# Designing a minibinder for a LysM domain protein

The target is a LysM domain-containing protein from a Clostridiales bacterium, possibly just one domain of the full protein.

Target sequence: MKTALVCIDIYTVNEGDTLYSISEKYDVPVSLLMRINCIDDPYNLRIGTKLCIPGTEEQLPGNRPEPYKTHTVIPGDTLYLIAKKHGIKLDSLMRANPDIDPYNLLIGTELRIPG

Starting binder, 89 residues: SMSAAQRRMYKKQVAFSLLMKAARSPAFAERLMAKVEELGGSQDAINLILAFVKSGGKPPENRKIIAKYPKGFDEMVEAADELEPLLDQ

Structure prediction before any mutation:
């Protein structure tokens, strides 16, 4: 059975946080936090860093259905690569996501994938 | 059919995707720089690629780096049709 992971929260690192303390808070393995957020050094976590907290759609606040399929941004994504992966035109992806900065795709952002 | 503006935005996203892949793969960065040099790209384009390698392609820095090497980015955009196949490898 496949389970899709999405960002259920964007957590801003505070003074005194570690990946361990954040892992305990959200009950998410440190290894998954590191992989999803492209973190190589778990001990060099800067204050103000925004972390995608992975979870399932059932864990989303509000848990509302989306009218379109979505894609959660991961490290290395670009709109071009996402459009290619989903077999859609770049322009269609951009029109479906008008508030997205094409060069500043924050990890964990949910993009609407037009059908 | 794409408008001229849509075509240019497409080419910009090809160029950006090449830089992002280079930021995550040193081997790809070397192939990209070699191809850019073959196509007559300037040192500005090479410096742009190297800056992405150094930065890791992090979102708050990407626009600043592109703005620092505008000639290099424009060269990659103009060459997007020739460079795009590298993304399939």

The site includes the target's helical residues Leu79, Tyr80, Leu81, Lys84, Leu90, Asp91 and Met94, along with loops around Pro75 to Thr78 and Asp101 to Ile107. The binder meets it with helices 1, 4 and 5. Every structure and outcome here is a computed prediction, and none comes from an experiment.

Each mutant is compared with the parent sequence, meaning the best design so far. Substituted residues always belong to the binder, and the partners they touch belong to the target.

## Helices 4 and 5 and the Tyr103 loop

Problem: Asp74, in helix 5, has no steady contact with the target. With glutamate in its place, is the mutant predicted to bind more tightly or more loosely?

Solution: Neither; predicted affinity is about level, and the parent sequence stays. Glutamate keeps the charge and likewise finds no lasting partner.

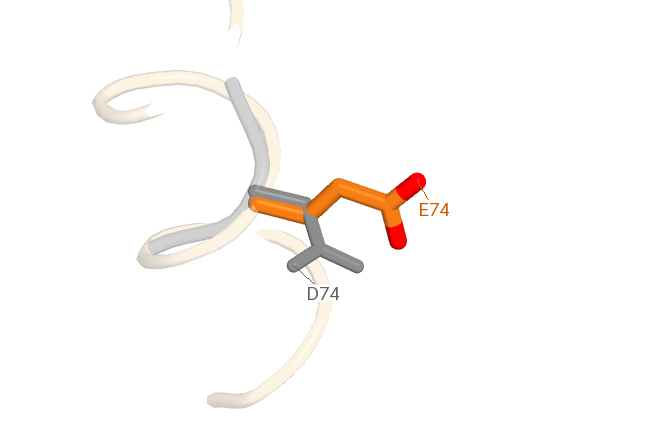
Glutamate in place of Asp74, with the old side chain gray and the new one orange; target residues, blue in the close-ups, are too distant to appear here. Throughout, dashed lines are the polar contacts of just the one model drawn; the text counts only contacts that most of the models share.

Problem: In helix 4, Pro59 rests against Asn104 and Leu106, while Asn62 hydrogen-bonds to the backbone of Tyr103. If the binder carried leucine in place of Pro59 and glutamate in place of Asn62, would binding strengthen?

Solution: No, it is predicted to weaken, and the mutant has no reliable docked position. Leucine lacks proline's rigidity, and glutamate cannot donate a hydrogen bond as asparagine can. Either substitution could be responsible.

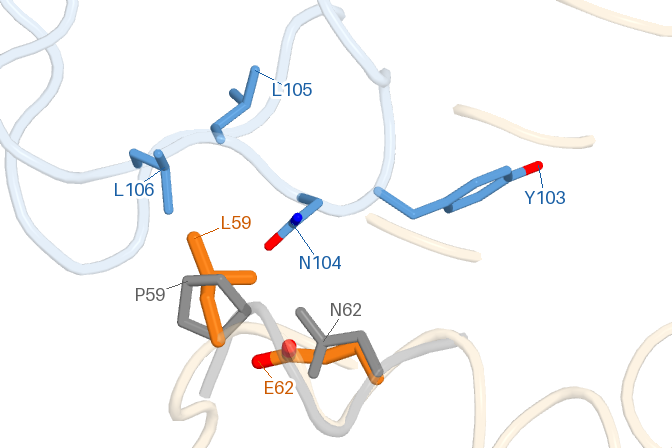
Leucine at 59 and glutamate at 62, overlaid on the earlier pose beside target Tyr103, Asn104, Leu105 and Leu106.

Problem: Phe73, in helix 5, lies against Tyr103. Is a mutant with leucine in its place predicted to be the better binder?

Solution: No, it is predicted to be worse, with an uncertain placement. The smaller side chain may reach Tyr103 less well or give the binder's own helices less support.

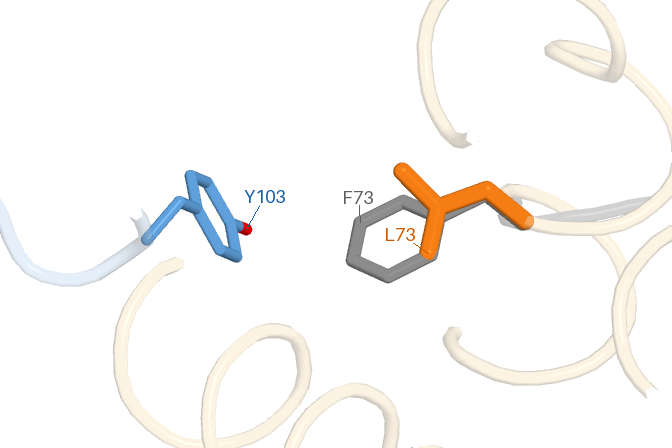
Leucine in place of Phe73, with target Tyr103.

## The surface around Thr78, Tyr80 and Leu90

Problem: Gln13, in helix 1, leans on Leu90. Where does isoleucine in its place belong: stronger binder, weaker binder or no change?

Solution: Weaker binder, by prediction, and its contacts cannot be assigned with confidence. A leucine neighbor might seem to invite a hydrophobic residue, but this position may need glutamine's slender reach and polar tip.

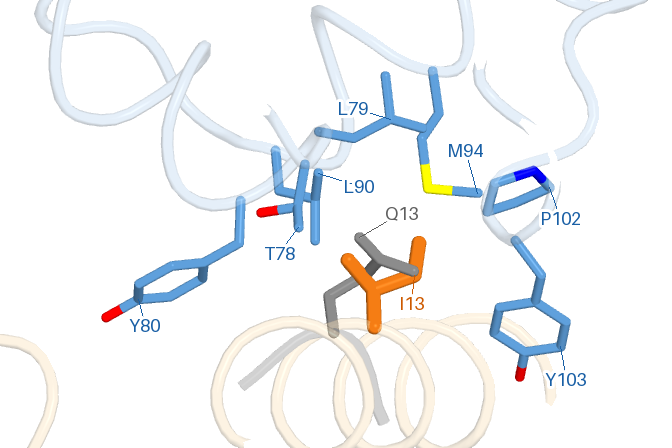
Isoleucine in place of Gln13, among target residues including Leu79, Leu90 and Pro102.

Problem: Ser17, in helix 1, hydrogen-bonds to Thr78 and nestles against Thr78, Tyr80 and Leu81. Suppose the parent sequence acquires leucine in its place. Which way would binding move?

Solution: Steeply downward, the prediction says, and no convincing complex emerges. Leucine cannot make the hydrogen bond and is probably too large for the space.

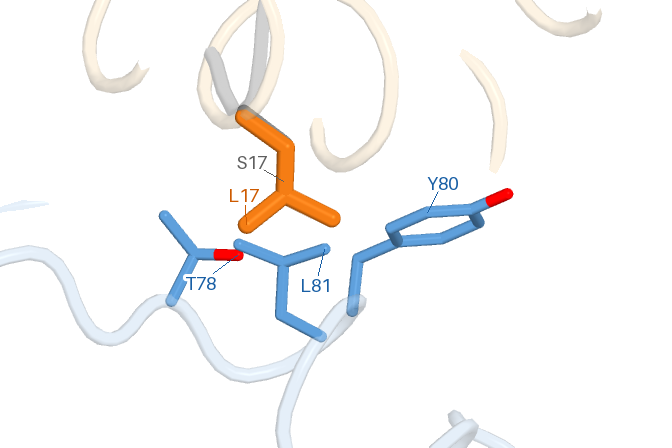
Leucine in place of Ser17, overlaid on the earlier pose with target Thr78, Tyr80 and Leu81.

Problem: The binder's Glu84, in helix 5, both touches and hydrogen-bonds to Tyr80. What happens to binding with proline in its place?

Solution: Predicted binding goes down, and the docking becomes uncertain. Proline gives up the carboxylate and may also distort the helix.

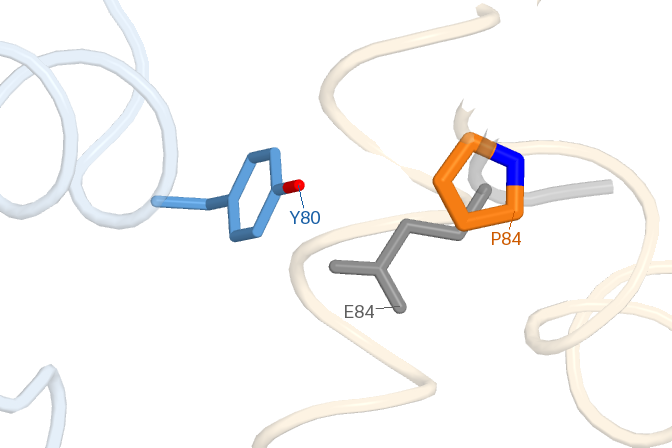
Proline in place of Glu84, with target Tyr80.

Problem: Return to Ser17, tucked against Thr78, Tyr80 and Leu81. Does aspartate in its place make a tighter or a looser binder?

Solution: A much looser one is predicted, again without a dependable pose. Aspartate can accept hydrogen bonds, but it would probably bury a charge in a cramped spot. Together with leucine, it suggests a need for something small and neutral.

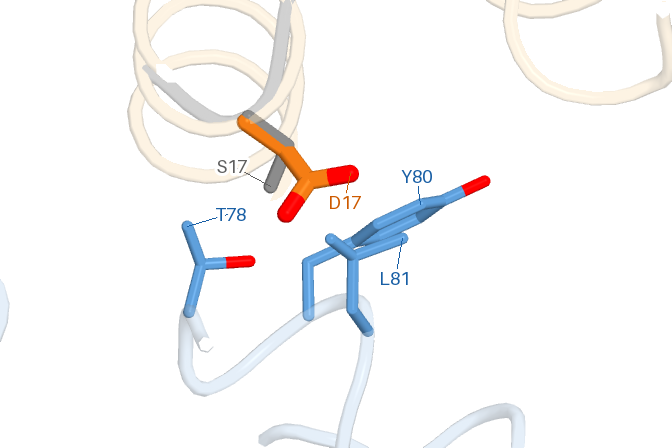
Aspartate in place of Ser17, overlaid on the earlier pose with target Thr78, Tyr80 and Leu81.

Problem: Tyr10, in helix 1, lies across Tyr80 and Leu90. If the binder carried valine in its place, would binding strengthen?

Solution: No, it is expected to weaken, and the binder's position is unresolved. Valine is probably too short to span both partners, and it suits helices less well.

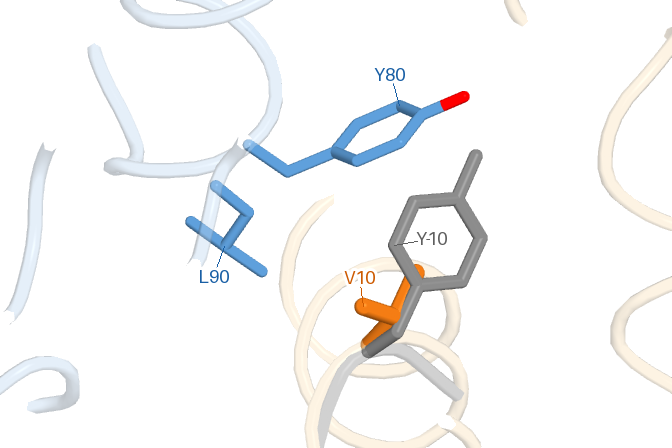
Valine in place of Tyr10, with target Tyr80 and Leu90.

## The loops and the rim

Problem: Arg24, in helix 1, rests on Pro75 and Gly76. Is a mutant with phenylalanine in its place predicted to be the better binder?

Solution: Yes, it is predicted to be better, and it becomes the parent sequence. Phe24 touches the same two residues. They offer a proline ring and exposed backbone with no charge, which a flat ring plausibly covers better than flexible arginine does.

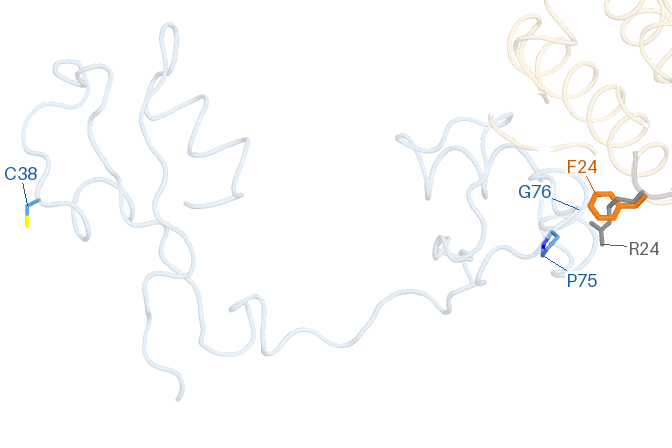
Phenylalanine in place of Arg24, with target Pro75, Gly76 and Cys38.

Problem: Phe16, in helix 1, contacts Thr78 and Tyr103. Where does leucine in its place belong: stronger binder, weaker binder or no change?

Solution: A far weaker binder is predicted, with no trustworthy pose, so Phe16 stays. A smaller side chain may pack differently in this parent sequence, but there are no reliable contacts to explain the drop.

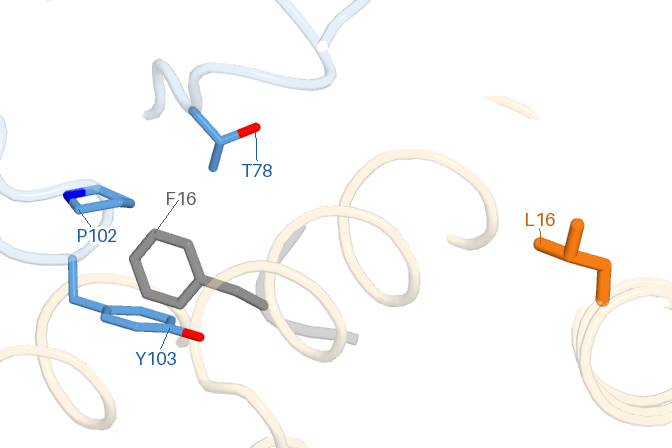
Leucine in place of Phe16, overlaid on the earlier pose with target Thr78, Pro102 and Tyr103.

Problem: Glu30, in helix 2, has no steady target contact, and Pro60, in helix 4, only grazes Asn104. Suppose the parent sequence acquires lysine in place of Glu30 and glutamate in place of Pro60. Which way would binding move?

Solution: Upward, by prediction, and both substitutions are carried forward. Lys30 stays clear of the target and Glu60 still just brushes Asn104, but the binder's Pro59 gains a contact with Leu105. Removing the second of two consecutive prolines may let helix 4 settle against the loop, though neither substitution can be credited alone.

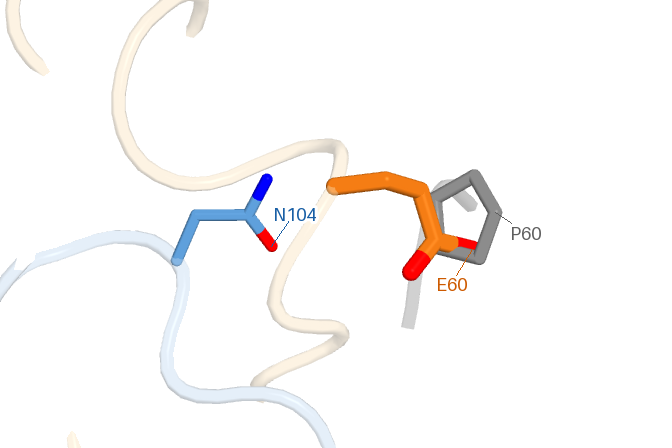
Glutamate in place of Pro60, with target Asn104.

Problem: Phe24 now covers Pro75 and Gly76. What happens to binding with tyrosine in its place?

Solution: It is predicted to stay put, so Phe24 remains. Tyrosine keeps both contacts, suggesting that the ring matters and the hydroxyl adds little.

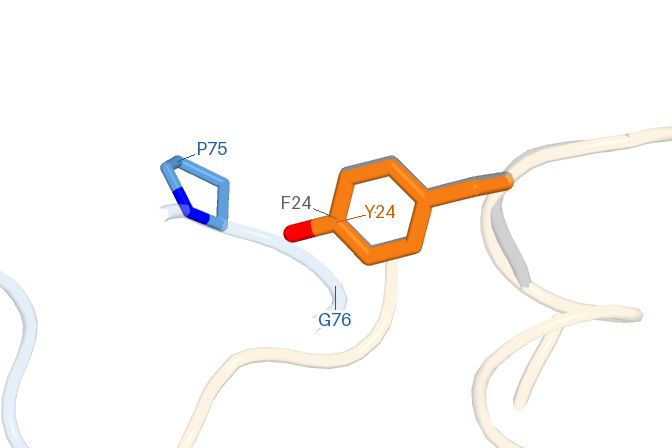
Tyrosine in place of Phe24, with the earlier binder overlaid on the new pose beside target Pro75 and Gly76.

## The central face and its surroundings

Problem: The binder's Glu84 still touches and hydrogen-bonds to Tyr80. Does glutamine in its place make a tighter or a looser binder?

Solution: Looser, by prediction. Glutamine keeps both interactions, and the backbone of the binder's Leu87 even gains a hydrogen bond to the target's Lys84, so the contacts do not explain the loss. Since proline also removes the negative charge, that charge may matter, perhaps by making a stronger hydrogen bond to Tyr80.

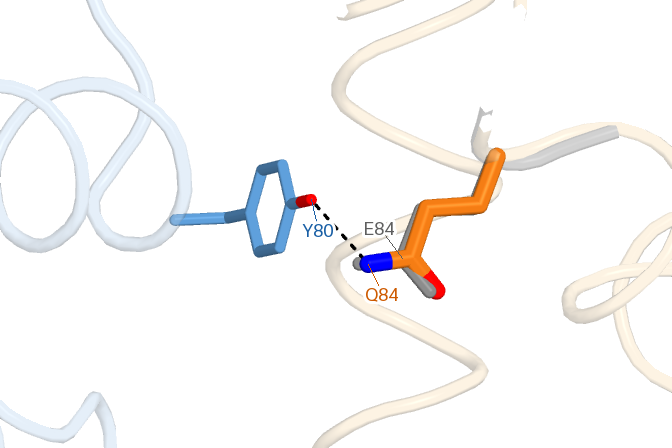
Glutamine in place of Glu84, with the earlier binder overlaid on the new pose beside target Tyr80.

Problem: Phe16 contacts Thr78 and Tyr103 in a parent sequence that now includes Lys30 and Glu60. If this binder carried leucine in place of Phe16, would binding strengthen?

Solution: Yes, this time it is predicted to strengthen, and Leu16 is carried forward. Leucine keeps both partners. The binder's Gln13 gains hydrogen bonds to the backbones of Leu79 and Pro102, while its Ser17 loses touch with Tyr80, so the smaller side chain may let helix 1 reseat. The same substitution fared far worse before Lys30 and Glu60 arrived. Its value appears to depend on the surrounding sequence, though the reversal may also reflect uncertainty in the predictions.

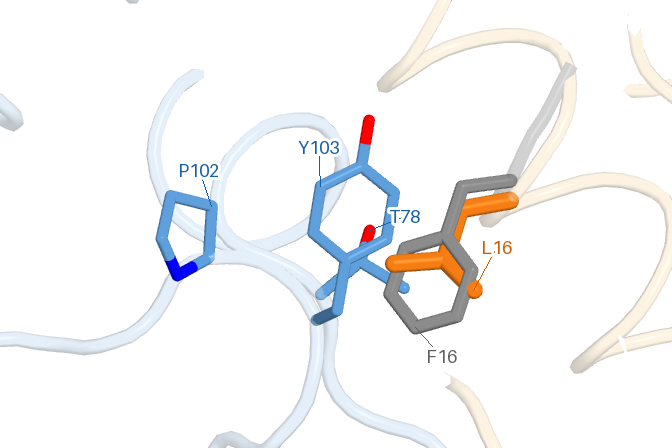
Leucine in place of Phe16, with target Thr78, Pro102 and Tyr103.

Problem: Gln13 now bonds to the backbones of Leu79 and Pro102 and leans on Leu90. Arg63, in helix 4, forms a salt bridge with Asp101 and rests on Tyr103. Is a mutant with threonine in place of Gln13 and tryptophan in place of Arg63 predicted to be the better binder?

Solution: No, it is predicted to be far worse. Threonine touches Leu90 but loses both backbone bonds. Tryptophan contacts Asp101 and Tyr103, with a hydrogen bond to Asp101 replacing the salt bridge, and the binder's Lys12 gains contact with Tyr103. The lost polar interactions probably outweigh the added packing, but the blame cannot be divided.

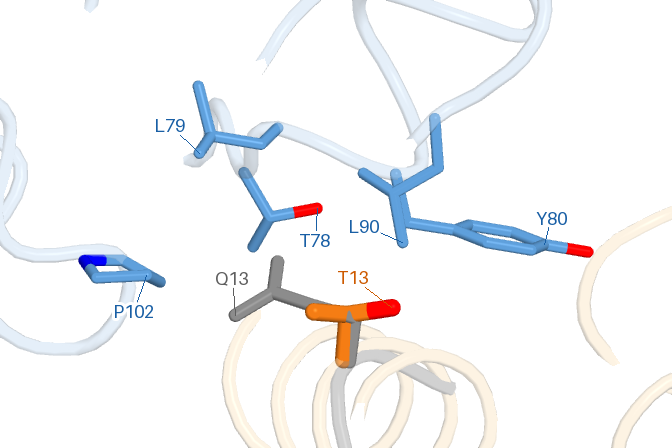
Threonine in place of Gln13, among target residues including Leu79, Leu90 and Pro102.

Problem: Tyr10 spans Tyr80 and Leu90, and Leu16 touches Thr78 and Tyr103. Where does a mutant with phenylalanine in place of Tyr10 and alanine in place of Leu16 belong: stronger binder, weaker binder or no change?

Solution: A much weaker binder is predicted, with no credible docking. Alanine may leave a gap between Thr78 and Tyr103, but the loss of tyrosine's hydroxyl could also contribute.

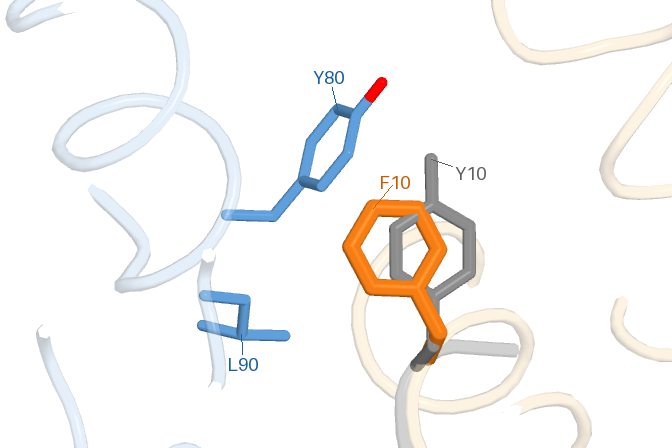
Phenylalanine in place of Tyr10, with target Tyr80 and Leu90.

Problem: Gln13 still reaches Leu90 and the backbones of Leu79 and Pro102. Suppose the parent sequence acquires tryptophan in its place. Which way would binding move?

Solution: Sharply downward in the prediction, leaving the pose in doubt. The bulky ring probably crowds the site. Like isoleucine and threonine, it also lacks glutamine's amide, which can both donate and accept hydrogen bonds.

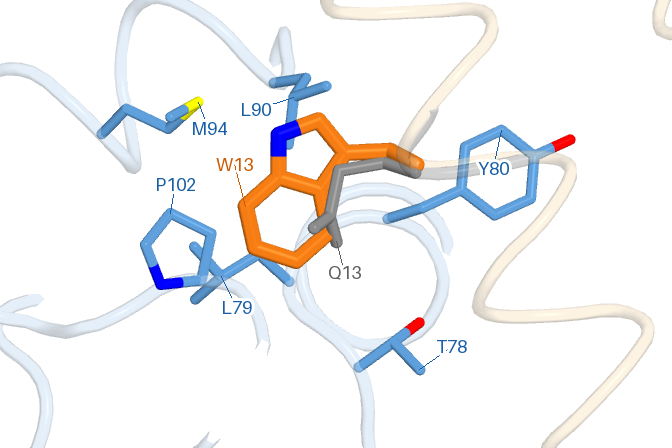
Tryptophan in place of Gln13, overlaid on the earlier pose among target residues including Leu79, Leu90 and Pro102.

Problem: The binder's Val77 and Ala79, both in helix 5, make no steady target contact. What happens to binding with alanine in place of Val77 and lysine in place of Ala79?

Solution: Predicted binding goes up, and both substitutions are kept. Neither new residue has a steady target partner, so direct contacts give no explanation. Alanine favors helices more than valine does and might steady helix 5, but its effect cannot be separated from lysine's.

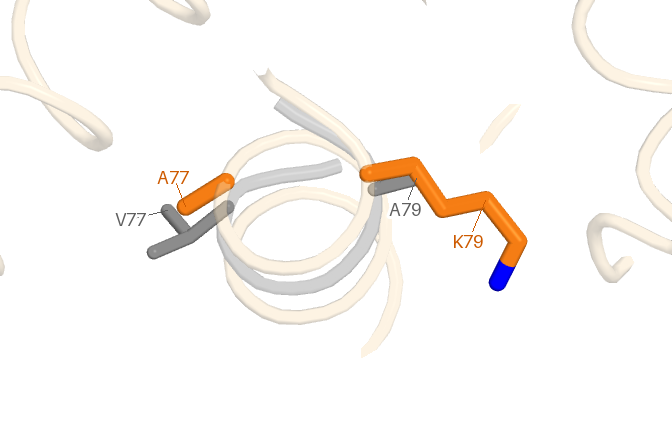
Alanine in place of Val77 and lysine in place of Ala79, with no target residue near enough to be drawn.

## What the target wants from a binder

That last mutant is the best design overall. It carries Leu16, Phe24, Lys30, Glu60, Ala77 and Lys79, and is predicted to bind far better than the starting design, with a confidently modelled interface.

Final sequence: SMSAAQRRMYKKQVALSLLMKAAFSPAFAKRLMAKVEELGGSQDAINLILAFVKSGGKPEENRKIIAKYPKGFDEMAEKADELEPLLDQ

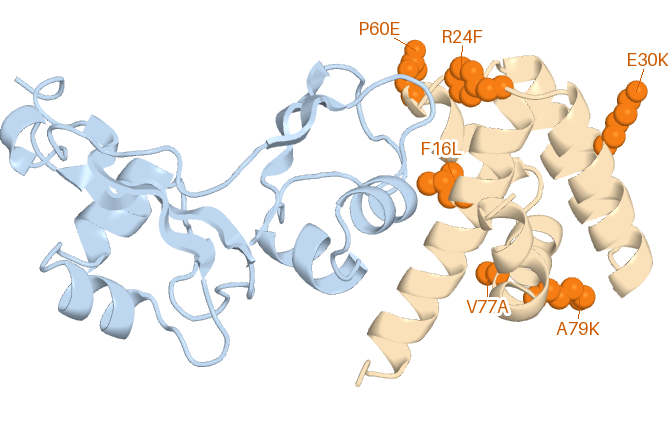
The final complex, with the target pale blue, the binder pale orange and the side chains that differ from the start as orange spheres.

Along helix 1, the predictions favor tyrosine at 10 across the target's Tyr80 and Leu90, and glutamine at 13, which in the final model bonds to the target's Pro102 backbone. They favor small, neutral serine at 17 for the target's Thr78, and an aromatic ring at 24 over its Pro75 and Gly76. Position 16 appears to need hydrophobic bulk, with leucine preferred only in the later background.

The target's Tyr103 is surrounded by the binder's Leu16, Asn62, Arg63, Ile66 and Phe73. Nearby, the binder's Pro59 packs against the same loop, and its Glu60 backbone bonds to the target's Asn104. The predictions also favor keeping the binder's Glu84 on Tyr80, and the final model retains salt bridges from binder Arg63 to target Asp101 and from binder Asp88 to target Lys84.

The predictions argue against bulk or negative charge at binder position 17, replacing Gln13, shrinking Tyr10 or Phe73, and removing the charge at 84. Substitutions outside the contact surface can help, but each needs judging in the sequence that will carry it.